Scientist: A tyrosine on one of the target's strands lies beneath a cluster of the antibody's hydrophobic side chains. The target is a HicB family antitoxin from a Hymenobacter type II toxin-antitoxin system.

Its sequence is: METLTTDKYGAITGIQVITQLLCDDSGQYVAYCPALELSSYGDTEAEAHYAFEETLAFFKQDVTQRGTLNQLLLALGWQQHSALTTITYNWS

The starting antibody Fv is: VH: QVQLVQSGAEVKKPGSSVKVSCKASGGSFSNYVISWVRQAPGQGLEWMGRIIPIFGITNYAQKFQGRVTITADKSTSTAYMELSSLRSEDTAVYYCARDKSDSPYHRFSGYMDVWGQGTAVTVSS VL: DIQMTQSPSSLSASVGDRVTITCRASQSVLNFLSWYQQKPGKAPKLLIYAASSLQSGVPSRFSGSGSGTDFTLTITSLQPEDFATYYCQQYISRIHTFGQGTKVEIK

Predicted starting complex, target first:
């Protein structure tokens, strides 16, 4: 179960997502997150994981700057739950 | 330089199944996302589903869930779409297409920039 | 699945006309929207991606605009080769959908 949390102002406070990692037919490693539809590449497993962390950081920056996080997550099938001071999204 | 070449036209009877192939050349096949789209005579485009070949992950439009199976063979760079329990309403041209990944999010799935030539499937008794 | 509705279903126009086709999504697709042109007996051809980005090799008389739920394809100064059917398609999620199409016919 994947989760993403924000404060009540929409700032992302946590992301827990699952990535799959495989080697493609050209010998590159591919990391893929189905919940966010994000991917990254590296020459080794470690490099692909590091590249994914950079991709996720860019994603967080971009959706925060544009104010598009809620619309994107709902379209990707995430379900929103509001608590006292936080908003939690779940994907399964 | 990417090309998608599909198998030839088929004539099928109601109740049977059809399996259309889509062979890719150029680029890295495992990095593709292959979509299948059909078009009945005089009708619009209808997206059926997709596969991400490197992971074997498939997603199907609600209308086709339970009747369509999309597969891929990485060793031959070929995707397949199988539609079962055929009816006359399934008479259509079936296309495969490559989804180009979209930035800024480095997505696998996106818009279809390369299309196969189409495969006519006729379902008649 | 996200529903995509095009307007009009068909239109008649003359060479040189400005043509406007609209597409509406049942929920926000942000800018993850593409436009395709299809001529009879041919596979569709990508025109516009990301709502407003012109695909390489597509004439500049084609333009796309909009975001969220309402999108427009515009053809300025229609040419004889532009008589075709046009489709919008959303790709915000792993399940894609096409609009029903808009046929552009010679008047």
């Amino acid at each position: 179960m994947e989760t993403l949390t924000t404060d009540k102002y929409g700032a992302i406070t946590g992301i827990q997502v699952i990535t799959q990692l495989l080697c493609d037919d050209s010998g590159q490693y591919v990391a893929y997150c189905p919940a966010l539809e994000l991917s990254s590449y590296g020459d080794t497993e470690a490099e692909a994981h590091y590249a994914f962390e950079e991709t996720l950081a860019f994603f967080k920056q971009d959706v925060t700057q544009r104010g598009t996080l809620n619309q994107l997550l709902l379209a990707l099938g995430w379900q929103q739950h509001s608590a006292l001071t936080t908003i939690t999204y779940n994907w399964s | 330089q990417v090309q998608l070449v599909q198998s030839g036209a088929e004539v099928k009877k109601p109740g049977s199944s059809v399996k259309v192939s889509c062979k890719a050349s150029g680029g890295s096949f495992s990095n593709y996302v292959i979509s299948w789209v059909r078009q009945a005579p005089g009708q619009g485009l209808e997206w059926m589903g997709r596969i991400i070949p490197i992971f074997g992950i498939t997603n199907y439009a609600q209308k086709f869930q339970g009747r369509v199976t999309i597969t891929a063979d990485k060793s031959t760079s070929t995707a397949y779409m199988e539609l079962s329990s055929l009816r006359s309403e399934d008479t259509a041209v079936y296309y495969c297409a490559r989804d180009k990944s979209d930035s800024p999010y480095h997505r696998f799935s996106g818009y279809m920039d390369v299309w196969g030539q189409g495969t006519a499937v006729t379902v008649s008794s | 699945d996200i529903q995509m509705t095009q307007s009009p279903s068909s239109l008649s126009a003359s060479v040189g006309d400005r043509v406007t086709i609209t597409c509406r999504a049942s929920q926000s697709v942000l800018n993850f929207l593409s436009w395709y042109q299809q001529k009879p007996g041919k596979a569709p051809k990508l025109l516009i991606y990301a709502a407003s980005s012109l695909q390489s090799g597509v004439p500049s008389r084609f333009s796309g605009s909009g975001s969220g739920t309402d999108f427009t394809l515009t053809i300025t100064s229609l040419q004889p080769e532009d008589f075709a059917t046009y489709y919008c398609q959303q790709y915000i999620s792993r399940i894609h959908t096409f609009g029903q199409g808009t046929k552009v016919e010679i008047k």

Colleague: That is target Y32, numbering sequentially along each chain. The heavy chain covers it and the neighboring strands, while the light chain meets a helix around target L72. Every complex here is a model, and every binding outcome is a prediction rather than a measurement.

Scientist: What happens with heavy-chain I to Y at position 52 and light-chain L to Q at position 30?

Colleague: The isoleucine rests on target Y32, the leucine on target T68, Q71 and L72. Predicted binding is far weaker. No reliable pose emerges, so crowding by tyrosine and lost hydrophobic contact with glutamine are only possibilities.

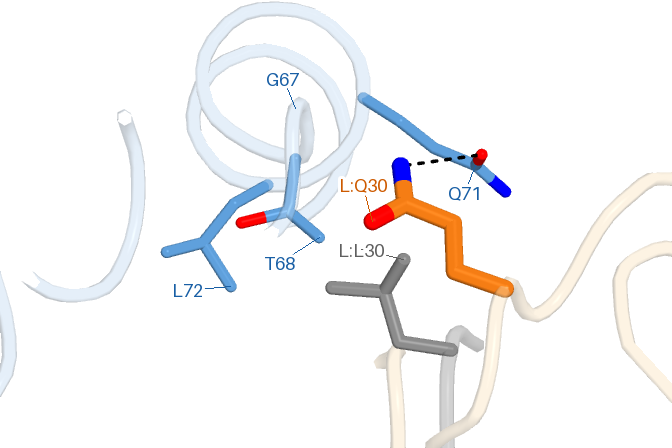
Light-chain L to Q at position 30 is shown near target T68, Q71 and L72, with the old side chain gray, the new orange and the target's residues blue. In every panel, a dashed line is a polar contact in that particular model; a bond that most other predictions lack is treated as absent in the text.

Scientist: And heavy-chain Y to F at position 105, with light-chain S to R at position 28?

Colleague: The tyrosine touches target L38, F59 and L72 and hydrogen-bonds to D62; the serine hydrogen-bonds to target Q71. This design ranks worse. Its placement is uncertain, though losing either hydroxyl could matter.

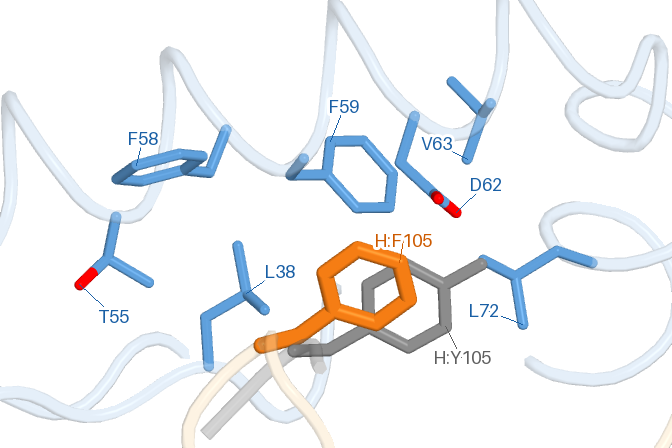
Heavy-chain Y to F at position 105, near target L38, F59 and D62.

Scientist: What about heavy-chain I to N at position 52 and S to F at position 109?

Colleague: The isoleucine lies against target Y32, and the serine grazes target E37. Computed binding goes down sharply, with no dependable pose. Asparagine may cover the ring poorly, or phenylalanine may fit badly beside the acid.

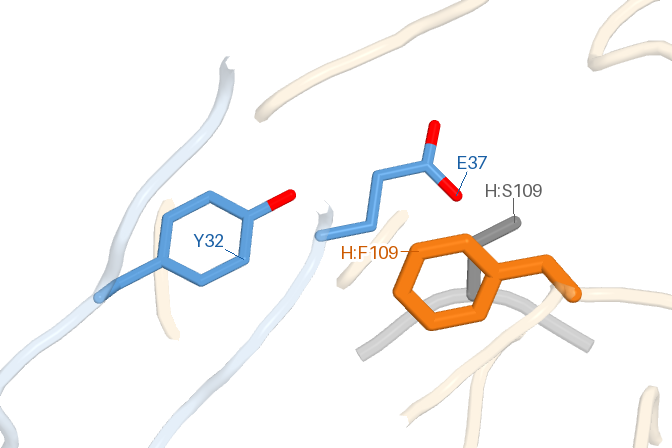
Heavy-chain S to F at position 109, near target Y32 and E37.

Scientist: How about heavy-chain I to F at position 54 and light-chain S to L at position 28?

Colleague: The isoleucine sits against target L22, D24 and V30; the serine bonds to target Q71. Predicted affinity is much lower. The new contacts are unresolved, but the ring may be too bulky, and leucine's side chain cannot hydrogen-bond.

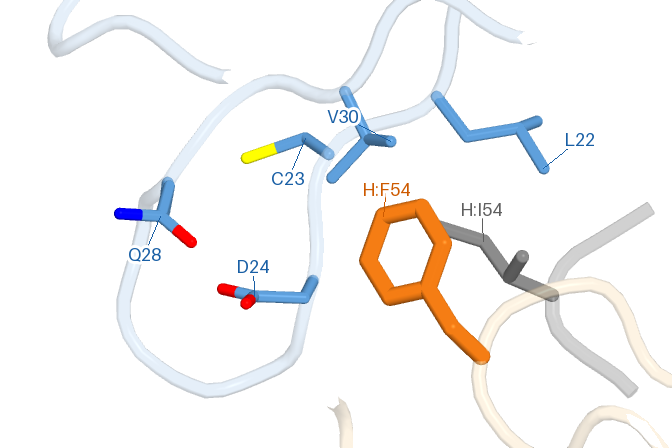
Heavy-chain I to F at position 54, near target L22, D24 and V30.

Scientist: And heavy-chain F to V at position 55 with P to A at position 104?

Colleague: The phenylalanine spans target Q20, L21, L22, V30 and Y32, while the proline meets target F58. The design ranks far worse. There is no trustworthy pose, but both swaps shrink side chains and plausibly give up packing.

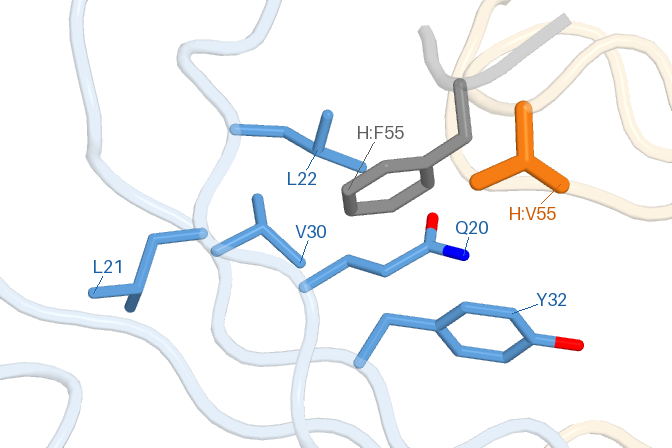
Heavy-chain F to V at position 55, near target L22, V30 and Y32.

Scientist: What comes of heavy-chain N to R at position 31 and light-chain F to Y at position 32?

Colleague: The asparagine hydrogen-bonds to target D24 and touches Y41; the phenylalanine skims target L72. Predicted binding is stronger, making this the running best. Arginine forms a salt bridge with target D24, hydrogen-bonds to Q28 and touches V30. The new tyrosine still only skims, and light-chain S28 loses its packing against target Q71. Charge pairing is the likelier explanation, though neither swap is isolated.

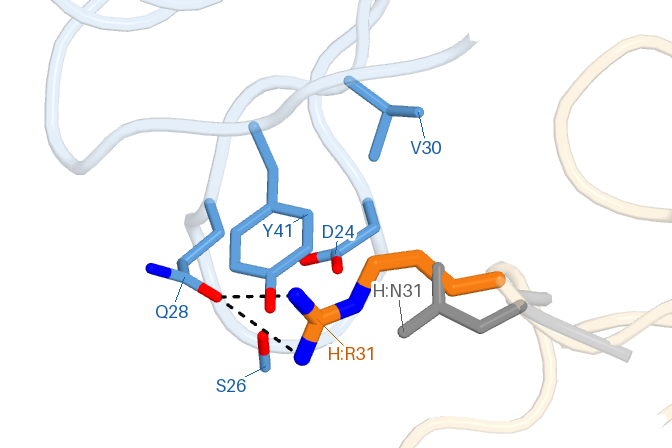
Heavy-chain N to R at position 31, near target D24, Q28 and V30.

Scientist: From there, what about heavy-chain R to I at position 31 and Y to S at position 105?

Colleague: The arginine pairs with target D24, and in this model the tyrosine lies on target T55 and F58. Computed binding goes down. Both replacements hardly reach the target, suggesting a cost from the lost salt bridge, the lost ring, or both.

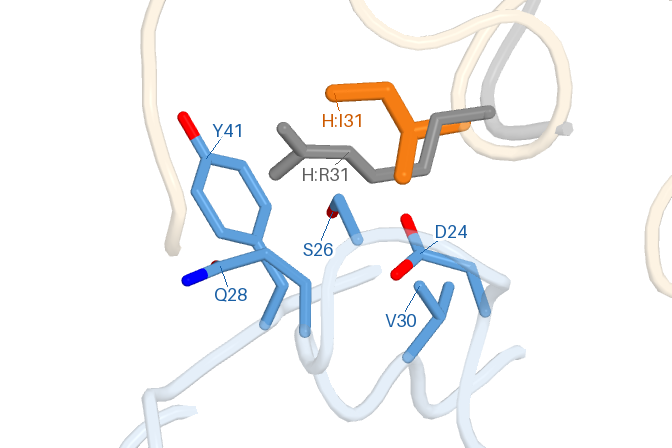
Heavy-chain R to I at position 31, near target D24, Q28 and V30.

Scientist: And heavy-chain S to I at position 103 with Y to P at position 111?

Colleague: Neither old residue keeps a steady contact with the target. The design ranks better and becomes the running best. The new residues make no steady contact either, but heavy-chain S109 gains packing and hydrogen bonds with target E37. The swaps may help indirectly by shaping their loop, CDR-H3, since proline restricts the backbone.

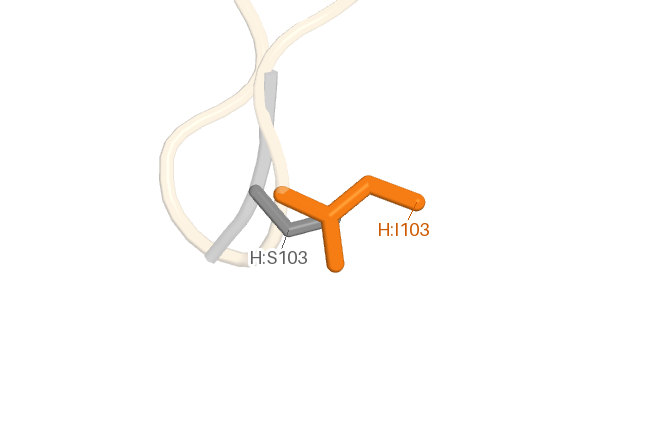
Heavy-chain S to I at position 103, with no target residue near enough to draw.

Scientist: What about heavy-chain I to L at position 54 and light-chain N to D at position 31?

Colleague: The isoleucine contacts target L22, D24 and V30; the asparagine brushes target R66. Predicted affinity is higher, and both swaps join the running best. The contacts stay the same, so they don't explain the gain. Aspartate might attract the positive target R66 from a distance.

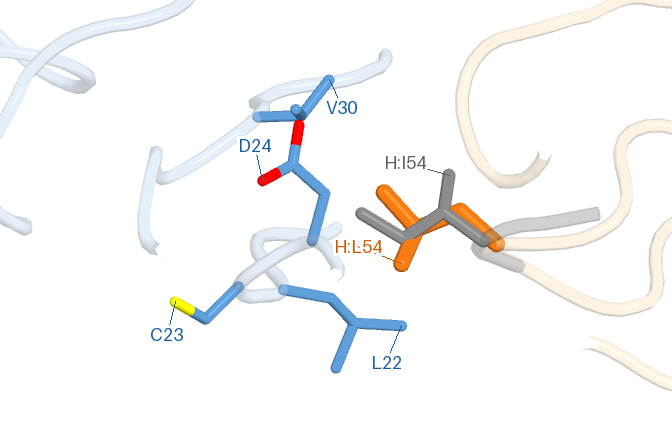
Heavy-chain I to L at position 54, near target L22, D24 and V30.

Scientist: How does heavy-chain L to W at position 54 fare with light-chain S to L at position 28?

Colleague: The old leucine covers target L22, D24 and V30, and the serine bonds to target Q71. Predicted binding is much weaker. Tryptophan trades target V30 for D25, and the new leucine touches target Q71 without a hydrogen bond. Heavy-chain R31 also loses target V30, and light-chain L30 loses target L72. Bulk may be disruptive, but both aromatic swaps here come with the same light-chain swap, which could be responsible.

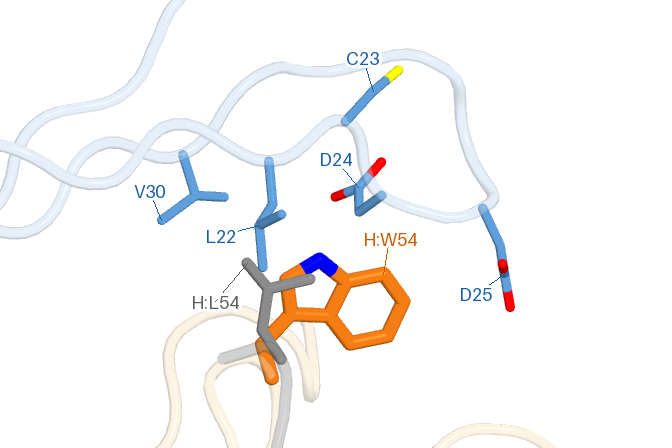
Heavy-chain L to W at position 54, near target L22, D25 and V30.

Scientist: And heavy-chain L to I at position 54 with F to I at position 108?

Colleague: The leucine meets target L22, D24 and V30. The phenylalanine lies on target Y32 and S39, its backbone hydrogen-bonded to that of target E37. Computed binding is about level, so the running best stands. Both isoleucines preserve those contacts, suggesting that heavy-chain position 108 can manage without a ring.

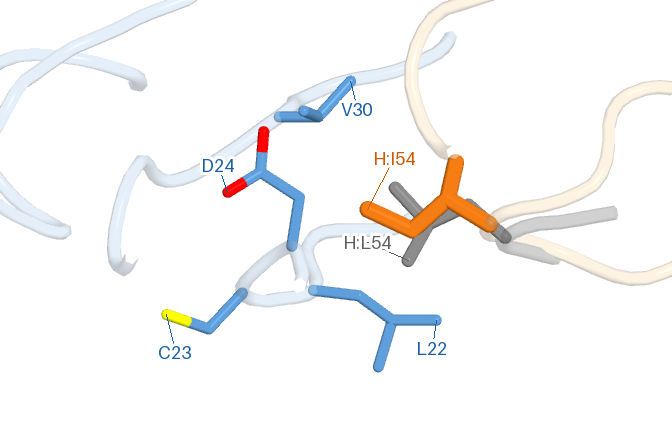
Heavy-chain L to I at position 54, near target L22, D24 and V30.

Scientist: What about heavy-chain I to A at position 52 and light-chain L to F at position 30?

Colleague: The isoleucine touches target Y32; the leucine touches target T68, Q71 and L72. This ranks worse. Alanine loses steady contact, and although phenylalanine keeps the leucine's partners, light-chain S28 lets go of target Q71. Either loss could account for it.

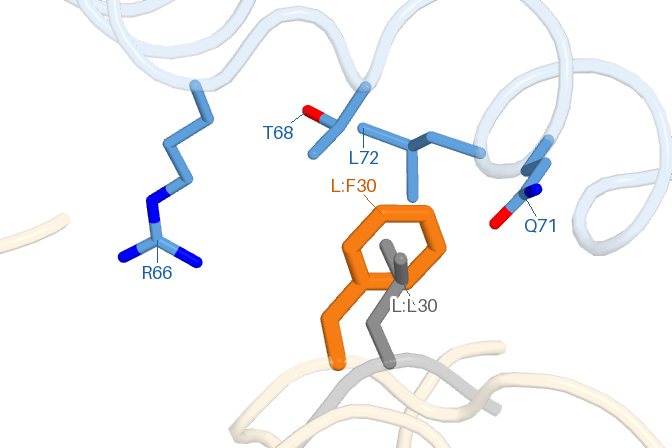
Light-chain L to F at position 30, near target T68, Q71 and L72.

Scientist: And heavy-chain R to T at position 31 with light-chain I to L at position 92?

Colleague: The arginine engages target D24, Q28 and V30, the isoleucine target L72 and A75. Predicted affinity is lower. Threonine merely rests against target D24. Leucine retains the helix contacts, though light-chain S93 loses target L76. The missing salt bridge is again a plausible cause.

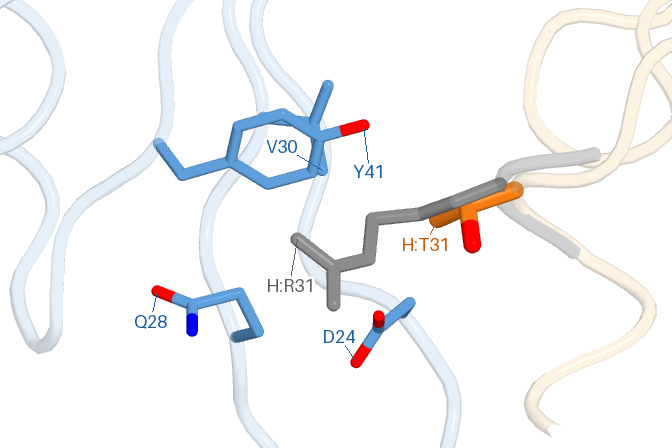
Heavy-chain R to T at position 31, near target D24, Q28 and V30.

Scientist: What happens with heavy-chain S to R at position 30 and F to Y at position 108?

Colleague: The serine hydrogen-bonds to target D25; the phenylalanine meets target Y32, E37 and S39. Computed binding goes down. Arginine exchanges the serine's bond for a salt bridge to target D24 and a hydrogen bond to Q28, while tyrosine keeps the ring's contacts. That leaves the drop unexplained, though competition with heavy-chain R31 or a poorly accommodated hydroxyl is conceivable.

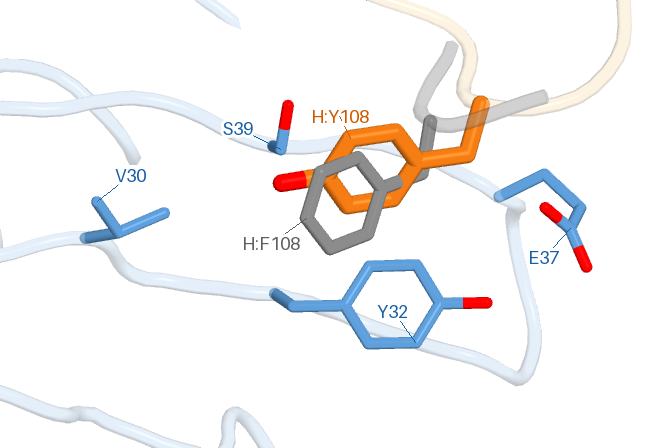
Heavy-chain F to Y at position 108, near target Y32, E37 and S39.

Scientist: And heavy-chain L to M at position 54 with F to T at position 55?

Colleague: The leucine contacts target L22, D24 and V30, the phenylalanine target Q20, L22, V30 and Y32. Predicted binding is far weaker. Methionine keeps its partners, but threonine reaches only target Y32, which loses its hydrogen bond with heavy-chain R50. Losing the broad ring probably matters most, despite a new salt bridge between light-chain R94 and target E37.

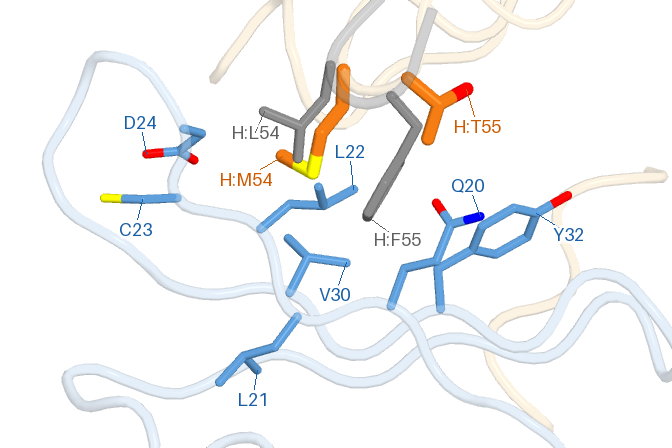
Heavy-chain F to T at position 55 and L to M at position 54, near target L22, V30 and Y32.

Scientist: Which design is best overall?

Colleague: The one carrying heavy-chain R31, L54, I103 and P111 with light-chain D31 and Y32. It ranks far better than the start, and its interface is modeled with confidence.

Its sequence is: VH: QVQLVQSGAEVKKPGSSVKVSCKASGGSFSRYVISWVRQAPGQGLEWMGRIIPLFGITNYAQKFQGRVTITADKSTSTAYMELSSLRSEDTAVYYCARDKSDIPYHRFSGPMDVWGQGTAVTVSS VL: DIQMTQSPSSLSASVGDRVTITCRASQSVLDYLSWYQQKPGKAPKLLIYAASSLQSGVPSRFSGSGSGTDFTLTITSLQPEDFATYYCQQYISRIHTFGQGTKVEIK

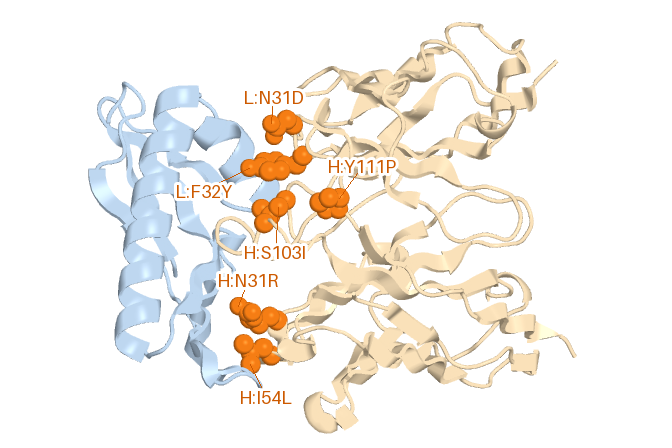
The whole final complex, with the target pale blue, the binder pale orange and side chains that differ from the start as orange spheres.

Scientist: So what does this target want from a binder?

Colleague: Swaps come in pairs, so individual preferences are inferences. On the strands, the predictions favor hydrophobic cover over target L22, V30 and Y32: heavy-chain I52, a broad ring at 55, leucine or isoleucine at 54, and phenylalanine or isoleucine at 108. Around that patch they favor polar partners for the acids, with heavy-chain R31 at target D24, and heavy-chain R50 and S109 at target E37.

Along the helix, they favor a small hydrogen-bonding light-chain S28 at target Q71, with aliphatic light-chain L30 and I92 over target L72. They caution against shrinking heavy-chain 31, 52 or 55, putting an aromatic at heavy-chain 54, adding another arginine at heavy-chain 30, or enlarging light-chain 28.